Mutating a minibinder against a four-helix bundle copper-binding protein

The target is a four-helix bundle copper-binding protein from Niabella.

Target sequence: METFGNRMAELLNRCAAVCDHCAAACLKEKEVELLAACIEADMACAAVCRTTALLLELGIGEQNALLLCAEVCKHCADECNKHEHDHCRACTEICNECAVECGQSAVA

Starting binder sequence: MSEAEKEAERLMKKYGVSEEEVASAFRSMLERQGFKVDNPELLLIIGYQALIAQPELFIHLLKKQ

Predicted structure:
């Protein structure tokens, strides 16, 4: 059965995958030292998104995870938005969507 | 959860790191980004996800601390 929780978990897992891809792609760029903050933000966002999706599926402890996820995704989007690489732009877009959805779910 | 825990335990054994080290490394990562999380269980679950997703990068960051 698909629920709003399942759709949210799908978004979170998609965001995590985009963030992981962005971190890996950043590591291959020639200016990688300038991307260090983006890489750490991507790693944090991906891990928090996957954790949030898991907790939503289990129905335990998701409120604290959603609050953290919203903040971490917002930070990741802002950090990635400083760079013009295609992978950073893709990450910015989905992290902004994820931040909004996590924030709305946390207060609902 | 048990699949993620099994893979995380395999990687921790492979790289010789403890649960406390994994949680502490992720806490430090969040603190560098301006986030304080006072929930040890949550930090460990998140740390497991980070380790599984990018094991060599996460271990590199962990060892630099």
């Amino acid at each position: 059965m698909e629920t709003f929780g399942n759709r949210m978990a799908e978004l979170l897992n998609r965001c995590a995958a985009v963030c992981d891809h962005c971190a890996a792609a950043c590591l291959k760029e020639k200016e990688v030292e300038l991307l260090a903050a983006c890489i750490e933000a991507d790693m944090a966002c991906a891990a928090v998104c996957r954790t949030t999706a898991l907790l939503l599926e289990l129905g335990i402890g998701e409120q604290n995870a959603l609050l953290l996820c919203a903040e971490v995704c917002k930070h990741c989007a802002d950090e990635c938005n400083k760079h013009e690489h295609d992978h950073c732009r893709a990450c910015t877009e989905i992290c902004n969507e994820c931040a909004v959805e996590c924030g709305q779910s946390a207060v609902a | 959860m048990s699949e993620a825990e099994k893979e995380a335990e395999r990687l921790m054994k492979k790289y010789g790191v403890s649960e406390e080290e994994v949680a502490s490394a992720f806490r430090s990562m969040l603190e560098r980004q301006g986030f304080k999380v006072d929930n040890p269980e949550l930090l460990l679950i998140i740390g497991y996800q980070a380790l599984i997703a990018q094991p060599e990068l996460f271990i590199h960051l962990l060892k630099k601390q």

Every structure and every effect on binding described here was predicted by computation, and none was measured.

The first round changed the binder with Gln33Met + Gln49Asp. Gln33, in helix 2, hydrogen-bonded to the backbone of target Glu40 and touched Ala41 and His75, while Gln49, in helix 3, lay against target Ala47 and Arg50. Predicted binding was unchanged, and the starting design was kept. Met33 lost the hydrogen bond but lay along target Glu40, Ala41, Ala44 and His75, and Asp49 formed a salt bridge with Arg50. The gains and the loss may have cancelled, or each may have mattered little.

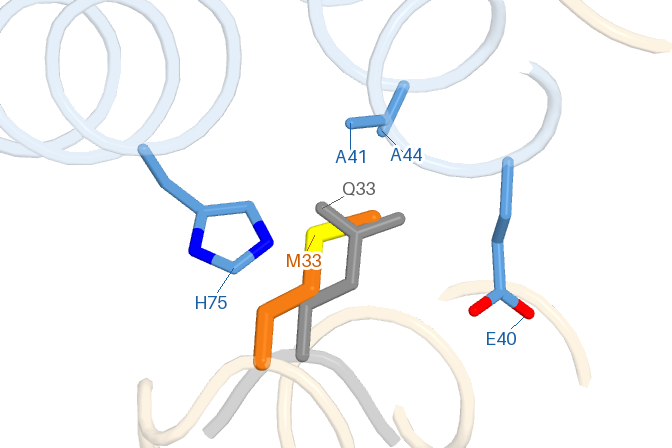
Gln33Met beside target Glu40, Ala41, Ala44 and His75, with the old side chain in gray, the new one in orange and target residues in blue. These views use one predicted model apiece and draw its polar contacts as dashes; the text follows the consensus of the predictions, so the two can differ.

Round 2 tried Arg32Lys + Ala53Gly. Arg32, in helix 2, formed a salt bridge with target Glu40, and Ala53, in helix 3, only grazed target Asp20 and Arg50. The pair was predicted to be harmful and was dropped. Lys32 kept the bridge and Gly53 remained marginal, so the contacts explain little. Lysine may pair less well with the carboxylate than arginine does, or glycine may have loosened the helix.

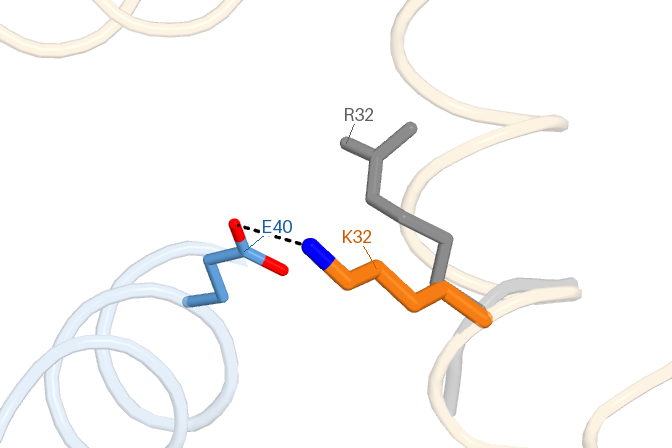
Arg32Lys beside target Glu40.

In round 3, Ala53Glu + Phe58Trp replaced the same alanine and a helix 4 residue resting on target Met43. Predicted binding was greatly reduced, and neither mutation was kept. Glu53 made a salt bridge with target Arg50 and Trp58 still touched Met43, but binder Gln49 lost its contacts with Ala47 and Arg50. The larger side chains may have crowded the interface, and target Asp20 could have repelled the nearby glutamate.

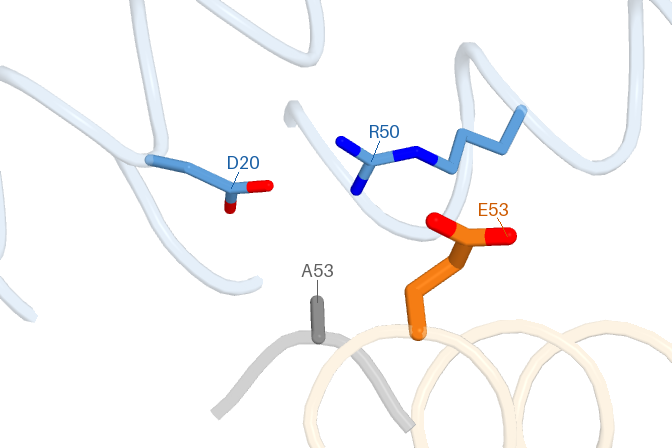
Ala53Glu with target Asp20 and Arg50.

Round 4 combined Gln49Asp + Gln54His. Gln49 touched target Ala47 and Arg50, whereas Gln54, in a binder loop, scarcely reached target Asp20. The combination was predicted to strengthen binding and became the best design so far. Asp49 again bridged to Arg50, and His54 hydrogen-bonded to target Asp20 while lying against it and Met43. A histidine ring can offer both a hydrogen bond to an acid and a flat face to a methionine. Since Asp49 had brought no net gain in round 1, His54 was the likelier contributor, though it was not tested alone.

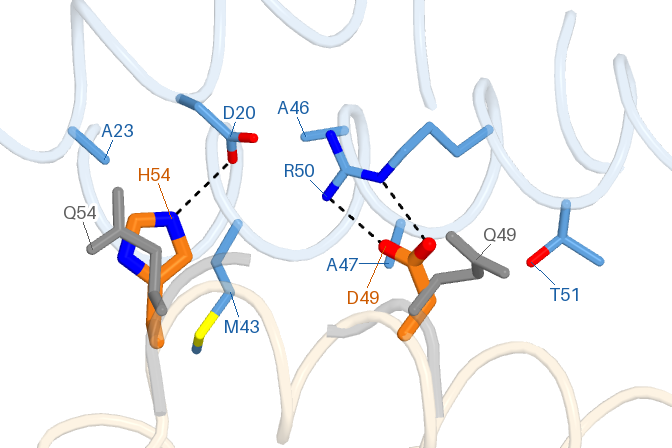
Gln49Asp + Gln54His with target Asp20, Met43, Ala47 and Arg50.

Round 5 introduced Gln33Trp + Leu61Arg. Gln33 still held the backbone of target Glu40, and Leu61, in helix 4, now touched that same glutamate. The mutations were predicted to be harmless but offered no advantage, so they were not adopted. Trp33 covered target Glu40, Ala41 and Ala44 and hydrogen-bonded to His75, and Arg61 added a salt bridge to Glu40. Position 33 apparently had room for a large ring, and extra polar contacts may have done no more than repay the cost of displacing water.

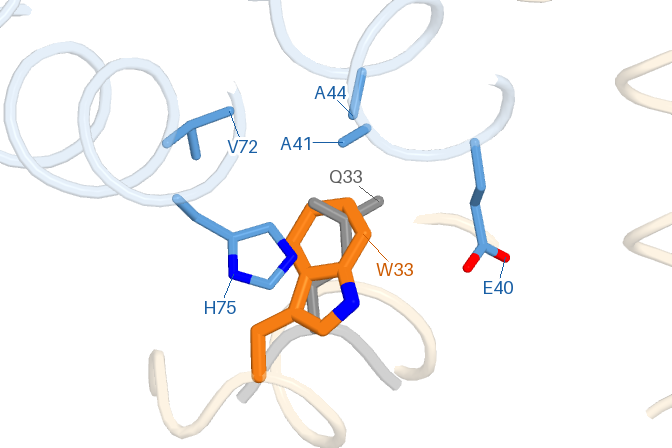
Gln33Trp among target Glu40, Ala41, Ala44, Val72 and His75.

Phe35Ile + Phe58Ala followed in round 6. Phe35, in the loop after helix 2, lay on target Glu71, Val72 and His75, and Phe58 lay on target Met43. Predicted binding was reduced, and the pair was set aside. Ile35 no longer reached His75, and Ala58 hardly met Met43. Binder Phe26 also lost target Ala47 and Val48, and binder Gln33 lost its hydrogen bond. Removing both rings probably cost nonpolar contact and shifted helix 2.

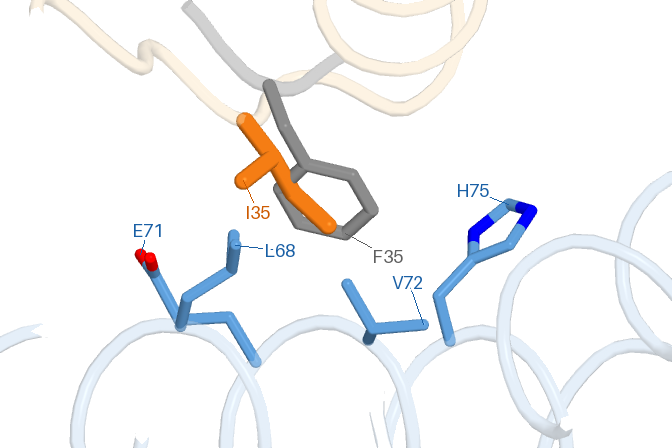
Phe35Ile near target Leu68, Glu71, Val72 and His75.

Round 7 tested Met1Tyr + Leu42Ile. Met1 had no consistent target contact in the best design so far, and Leu42, in helix 3, lightly brushed target Thr51, Leu55, Ala65 and Leu68. The changes were predicted to weaken binding greatly and were discarded. Tyr1 touched target Leu54 and Ile42 touched target Ala65, which does not account for so large a loss. Isoleucine branches closer to the backbone than leucine and may have fitted this helical position poorly.

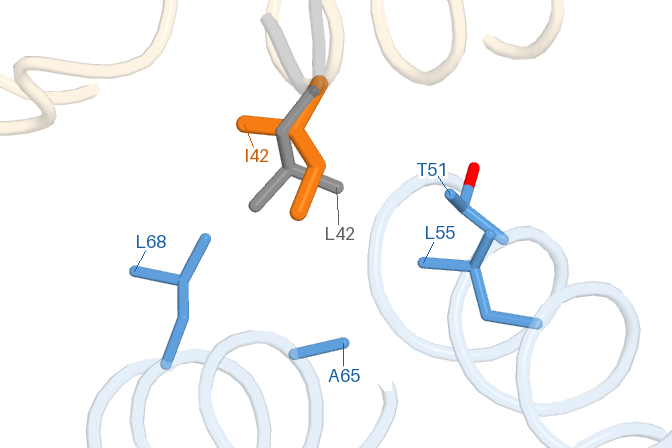
Leu42Ile with target Thr51, Leu55, Ala65 and Leu68.

In round 8, Gln33Lys + Phe58Leu altered the binder's hydrogen bond donor to target Glu40 and its ring on target Met43. This was predicted to be harmful and was not carried forward. Lys33 touched only target His75, while Leu58 stayed on Met43. Binder Phe26 moved from target Ala47 and Val48 to Met43, which binder Met29 left. Methionine and tryptophan had been tolerated without the original hydrogen bond, so lysine's charge or the smaller residue at 58 seemed a likelier cause than the loss of that bond.

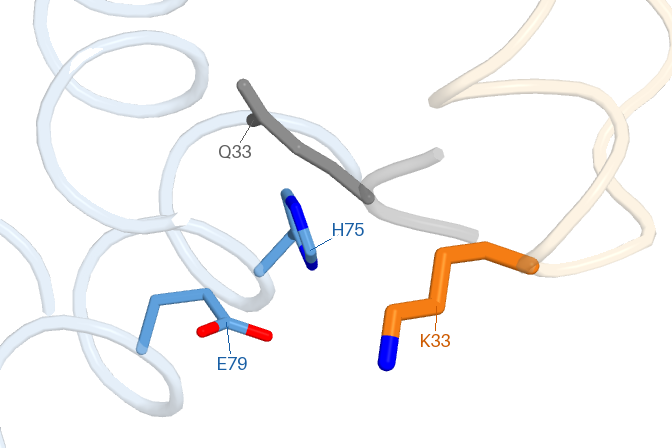
Gln33Lys near target His75 and Glu79, with the old binder superimposed on the new pose.

Round 9 paired Leu30Lys + Gln33Lys, both in helix 2. Leu30 rested against target Leu68, and Gln33 met target Glu40, Ala41 and His75. Predicted binding fell sharply, and both were rejected. Lys30 found no stable partner, and Lys33 again touched only His75. Binder Phe26 and Met29 lost contacts as in round 8, while the following loop made new ones with target Leu67, Leu68 and Glu71. Charges facing a largely nonpolar patch probably pushed the helix out of position.

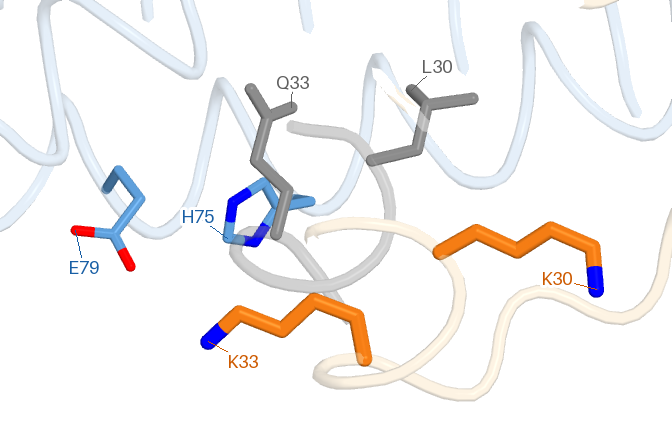
Leu30Lys + Gln33Lys with target His75 and Glu79, the old binder being superimposed on the new pose.

Round 10 made Phe26Leu + Arg32Phe. Phe26, in helix 2, covered target Ala44, Ala47 and Val48, and Arg32 paired with target Glu40. The pair was predicted to be very harmful and was dropped. Leu26 had no lasting target contact, and Phe32 only skimmed Glu40. Binder Met29 and Gln33 also lost target Ala44 and Ala41, respectively. The missing salt bridge was a plausible cause, but its effect could not be separated from that of the change at 26.

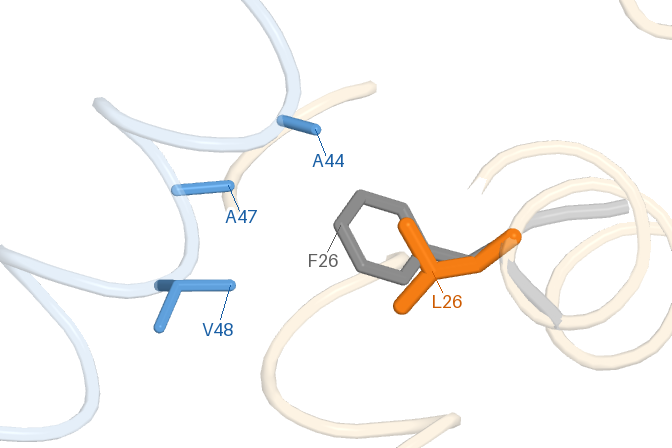
Phe26Leu opposite target Ala44, Ala47 and Val48.

Arg32Glu + Leu57Phe, in round 11, changed the partner of target Glu40 and a helix 4 leucine lying on target Met43. A large reduction in binding was predicted, so the best design so far stood. Phe57 spread over target Ile39, Glu40 and Met43, while binder Met29 lost Met43. Glu32 placed a negative charge near Glu40, and turning attraction into repulsion probably outweighed anything the ring added.

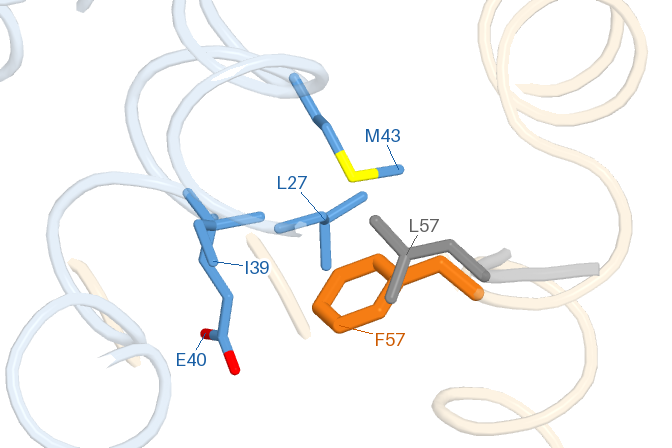
Leu57Phe with target Leu27, Ile39, Glu40 and Met43.

Round 12 tried Phe35Glu + Asp49Gln. Phe35 touched target Glu71, Val72 and His75, and Asp49 bridged to target Arg50. Predicted binding stayed about level, and neither mutation was retained. Glu35 lay against target Leu68 and Glu71 despite the latter's like charge. Gln49 kept the contacts with Ala47 and Arg50 without the bridge, and binder Gln33 lost its hydrogen bond. The contacts did not explain this tolerance, but it suggested that neither Phe35 nor Asp49 was essential, and pointed toward Phe58Ala as the problem in round 6.

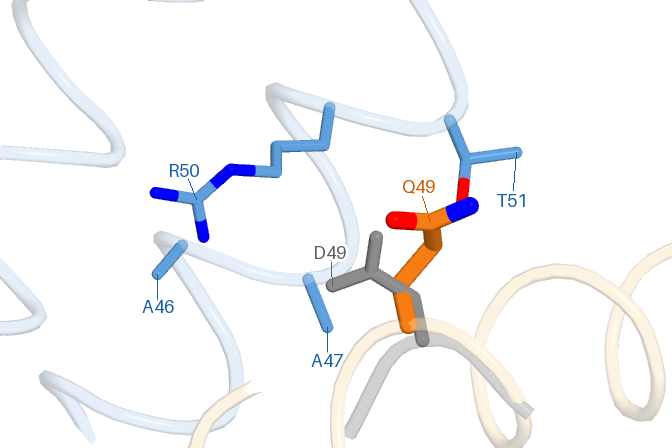
Asp49Gln beside target Ala46, Ala47, Arg50 and Thr51.

In round 13, Phe26Ala + Gln33Ile replaced the ring over target Ala44, Ala47 and Val48 and the amide bonded to target Glu40. The pair was predicted to be harmless, though not helpful, and was left behind. Ala26 made no regular target contact, and Ile33 touched target Glu40 and His75. Unless isoleucine compensated, the ring at 26 mattered less than its contacts implied, which made Arg32Phe the stronger suspect in round 10.

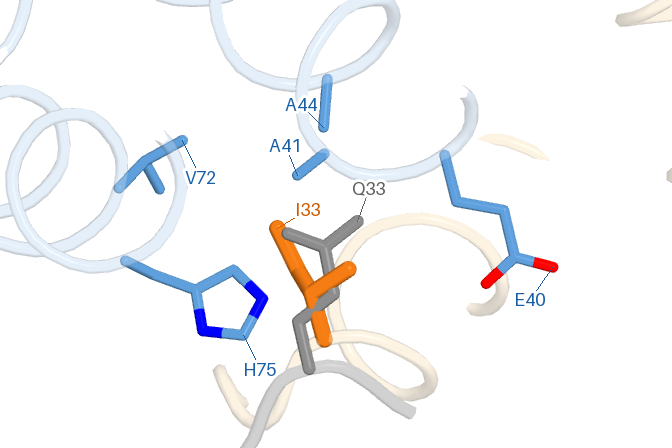
Gln33Ile among target Glu40, Ala41, Ala44, Val72 and His75.

Round 14 brought Ile46Ala + Tyr48Met, both in helix 3. Ile46 lay against target Ala47, Val48 and Thr51, whereas Tyr48 had no consistent contact with the target. Predicted binding was improved, and this became the best design so far. Ala46 kept the contact with Ala47 and made a backbone hydrogen bond to Thr51, and binder Leu42 settled against target Leu68. A smaller side chain may have let the helices sit closer together. Met48 remained out of contact but could have acted through the binder's fold, so neither mutation could take sole credit.

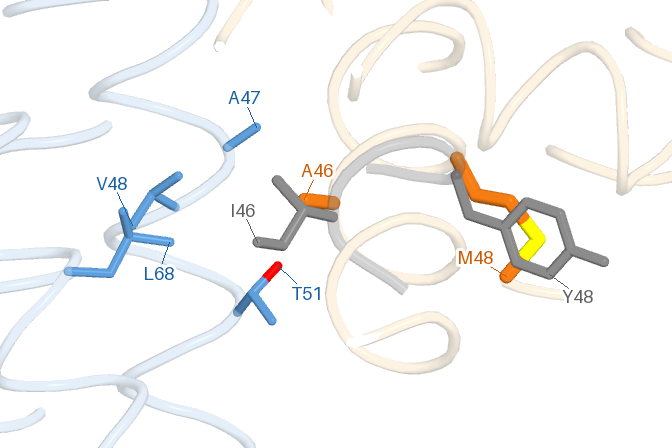
Ile46Ala + Tyr48Met with target Ala47, Val48, Thr51 and Leu68.

Round 15 applied Arg32Asp + Ala46Val to that design, in which Arg32 paired with target Glu40 and Ala46 met target Ala47 and Thr51. The mutations were predicted to weaken binding and were not kept. Asp32 put a like charge beside Glu40. Val46 regained target Val48 but lacked the backbone hydrogen bond, and binder Leu42 lost target Ala65 and Leu68. Both charge repulsion and renewed bulk between the helices could have contributed.

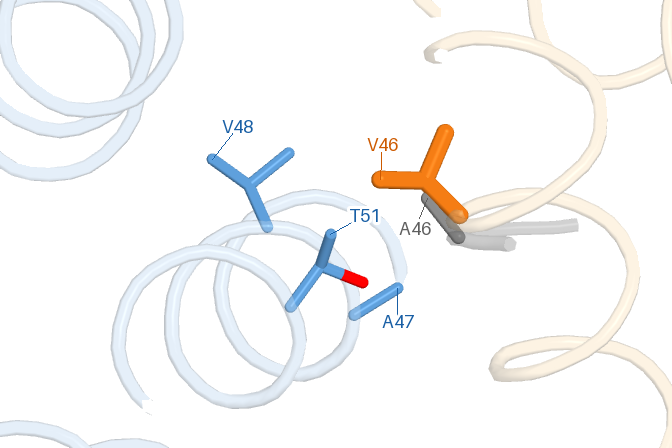
Ala46Val against target Ala47, Val48 and Thr51.

Asp49Gln returned in round 16, as Asn39Asp + Asp49Gln. Asn39, in a binder loop, had no regular target partner, and Asp49 bridged to target Arg50. No real change in binding was predicted, and the design stayed as it was. Asp39 remained out of contact, and Gln49 touched Ala47 and Arg50 without a salt bridge. As in round 12, that bridge appeared dispensable.

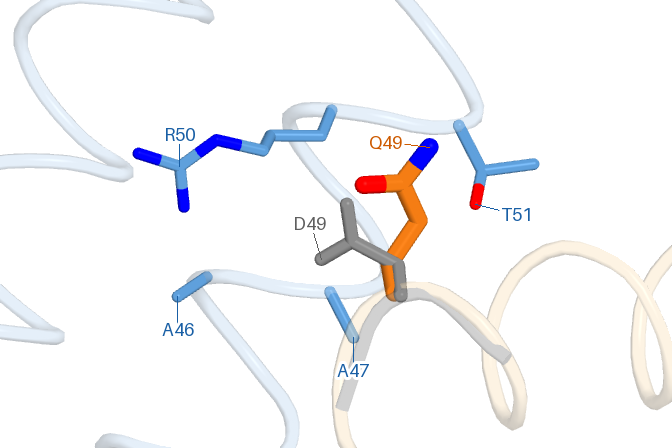
Asp49Gln with target Ala46, Ala47, Arg50 and Thr51.

Round 17 tested Met29Trp + Leu42Lys. Met29, in helix 2, lay on target Met43 and Ala44, and Leu42 lay on target Ala65 and Leu68. The pair was predicted to be severely harmful and was discarded. The binder could not be placed reliably on the target, so no new contacts could be trusted. A rigid ring replacing flexible methionine, or a charge facing nonpolar residues, might each have disrupted the fit.

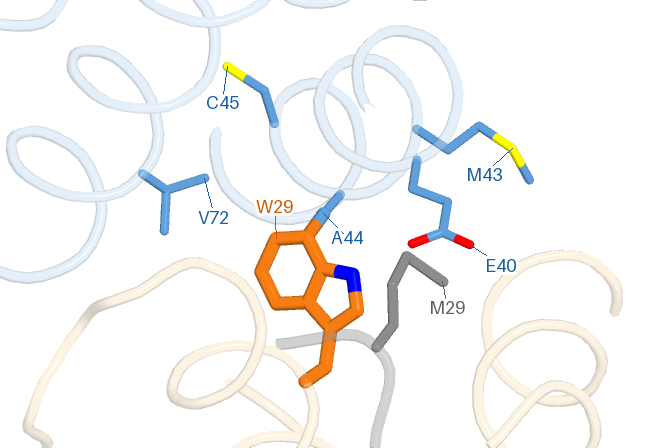
Met29Trp near target Glu40, Met43, Ala44, Cys45 and Val72.

In round 18, Leu42Ile + Phe58Arg changed the binder's contacts with target Ala65 and Leu68 and with target Met43. Predicted binding was much reduced, and the mutations were rejected. Ile42 touched target Asn64 and Ala65 but not Leu68, and Arg58 had no stable target contact. Isoleucine's shape may again have been a poor match, and charged arginine was probably a poor substitute for a ring against methionine.

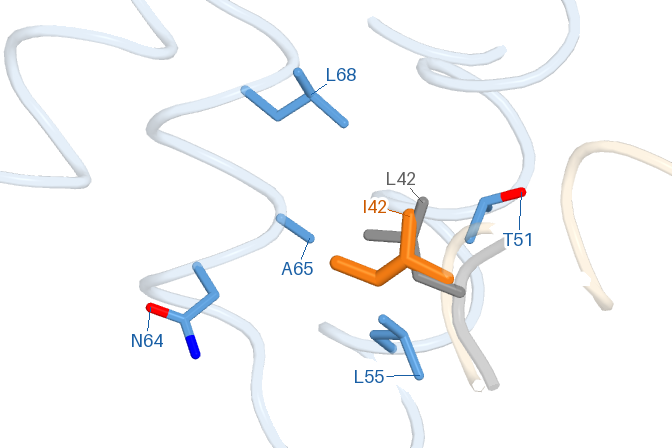
Leu42Ile with target Thr51, Leu55, Asn64, Ala65 and Leu68.

The best design overall came from round 14 and carried Ile46Ala + Tyr48Met + Gln49Asp + Gln54His. Its predicted binding was greatly improved over the start, and its interface was modelled with confidence.

Final binder sequence: MSEAEKEAERLMKKYGVSEEEVASAFRSMLERQGFKVDNPELLLIAGMDALIAHPELFIHLLKKQ

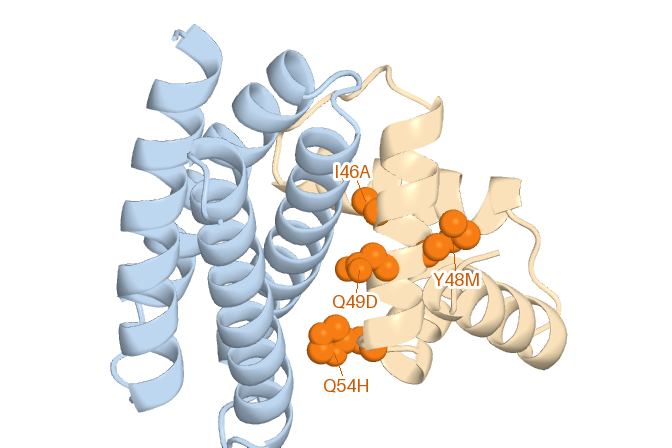
The whole final complex, with the target in pale blue, the binder in pale orange and the side chains that differ from the start as orange spheres.

Because mutations always came in pairs, the preferences of single positions remained inferences. The predictions favored a binder that covered the target's nonpolar helical face, with Met29, Leu57, Phe58 and Leu61 around target Met43, and Leu42 against target Ala65 and Leu68. Every variant that replaced binder Leu42 or Phe58 fared worse. Small alanine was favored at binder position 46, close to target Ala47 and Thr51, in company with Met48. Among polar contacts, the predictions favored binder Arg32 opposite target Glu40 and binder His54 between target Asp20 and Met43.

Other binder positions were more forgiving. Position 49 accepted aspartate or glutamine, position 33 accepted the uncharged residues tried, and Phe26 and Phe35 could each be replaced in one pairing without predicted loss. The predictions argued against acidic or aromatic residues at 32, lysine at 30, 33 or 42, isoleucine at 42, tryptophan at 29, and glycine or glutamate at 53. They favored a close fit and matching charge at a few sites over simply adding contacts or salt bridges.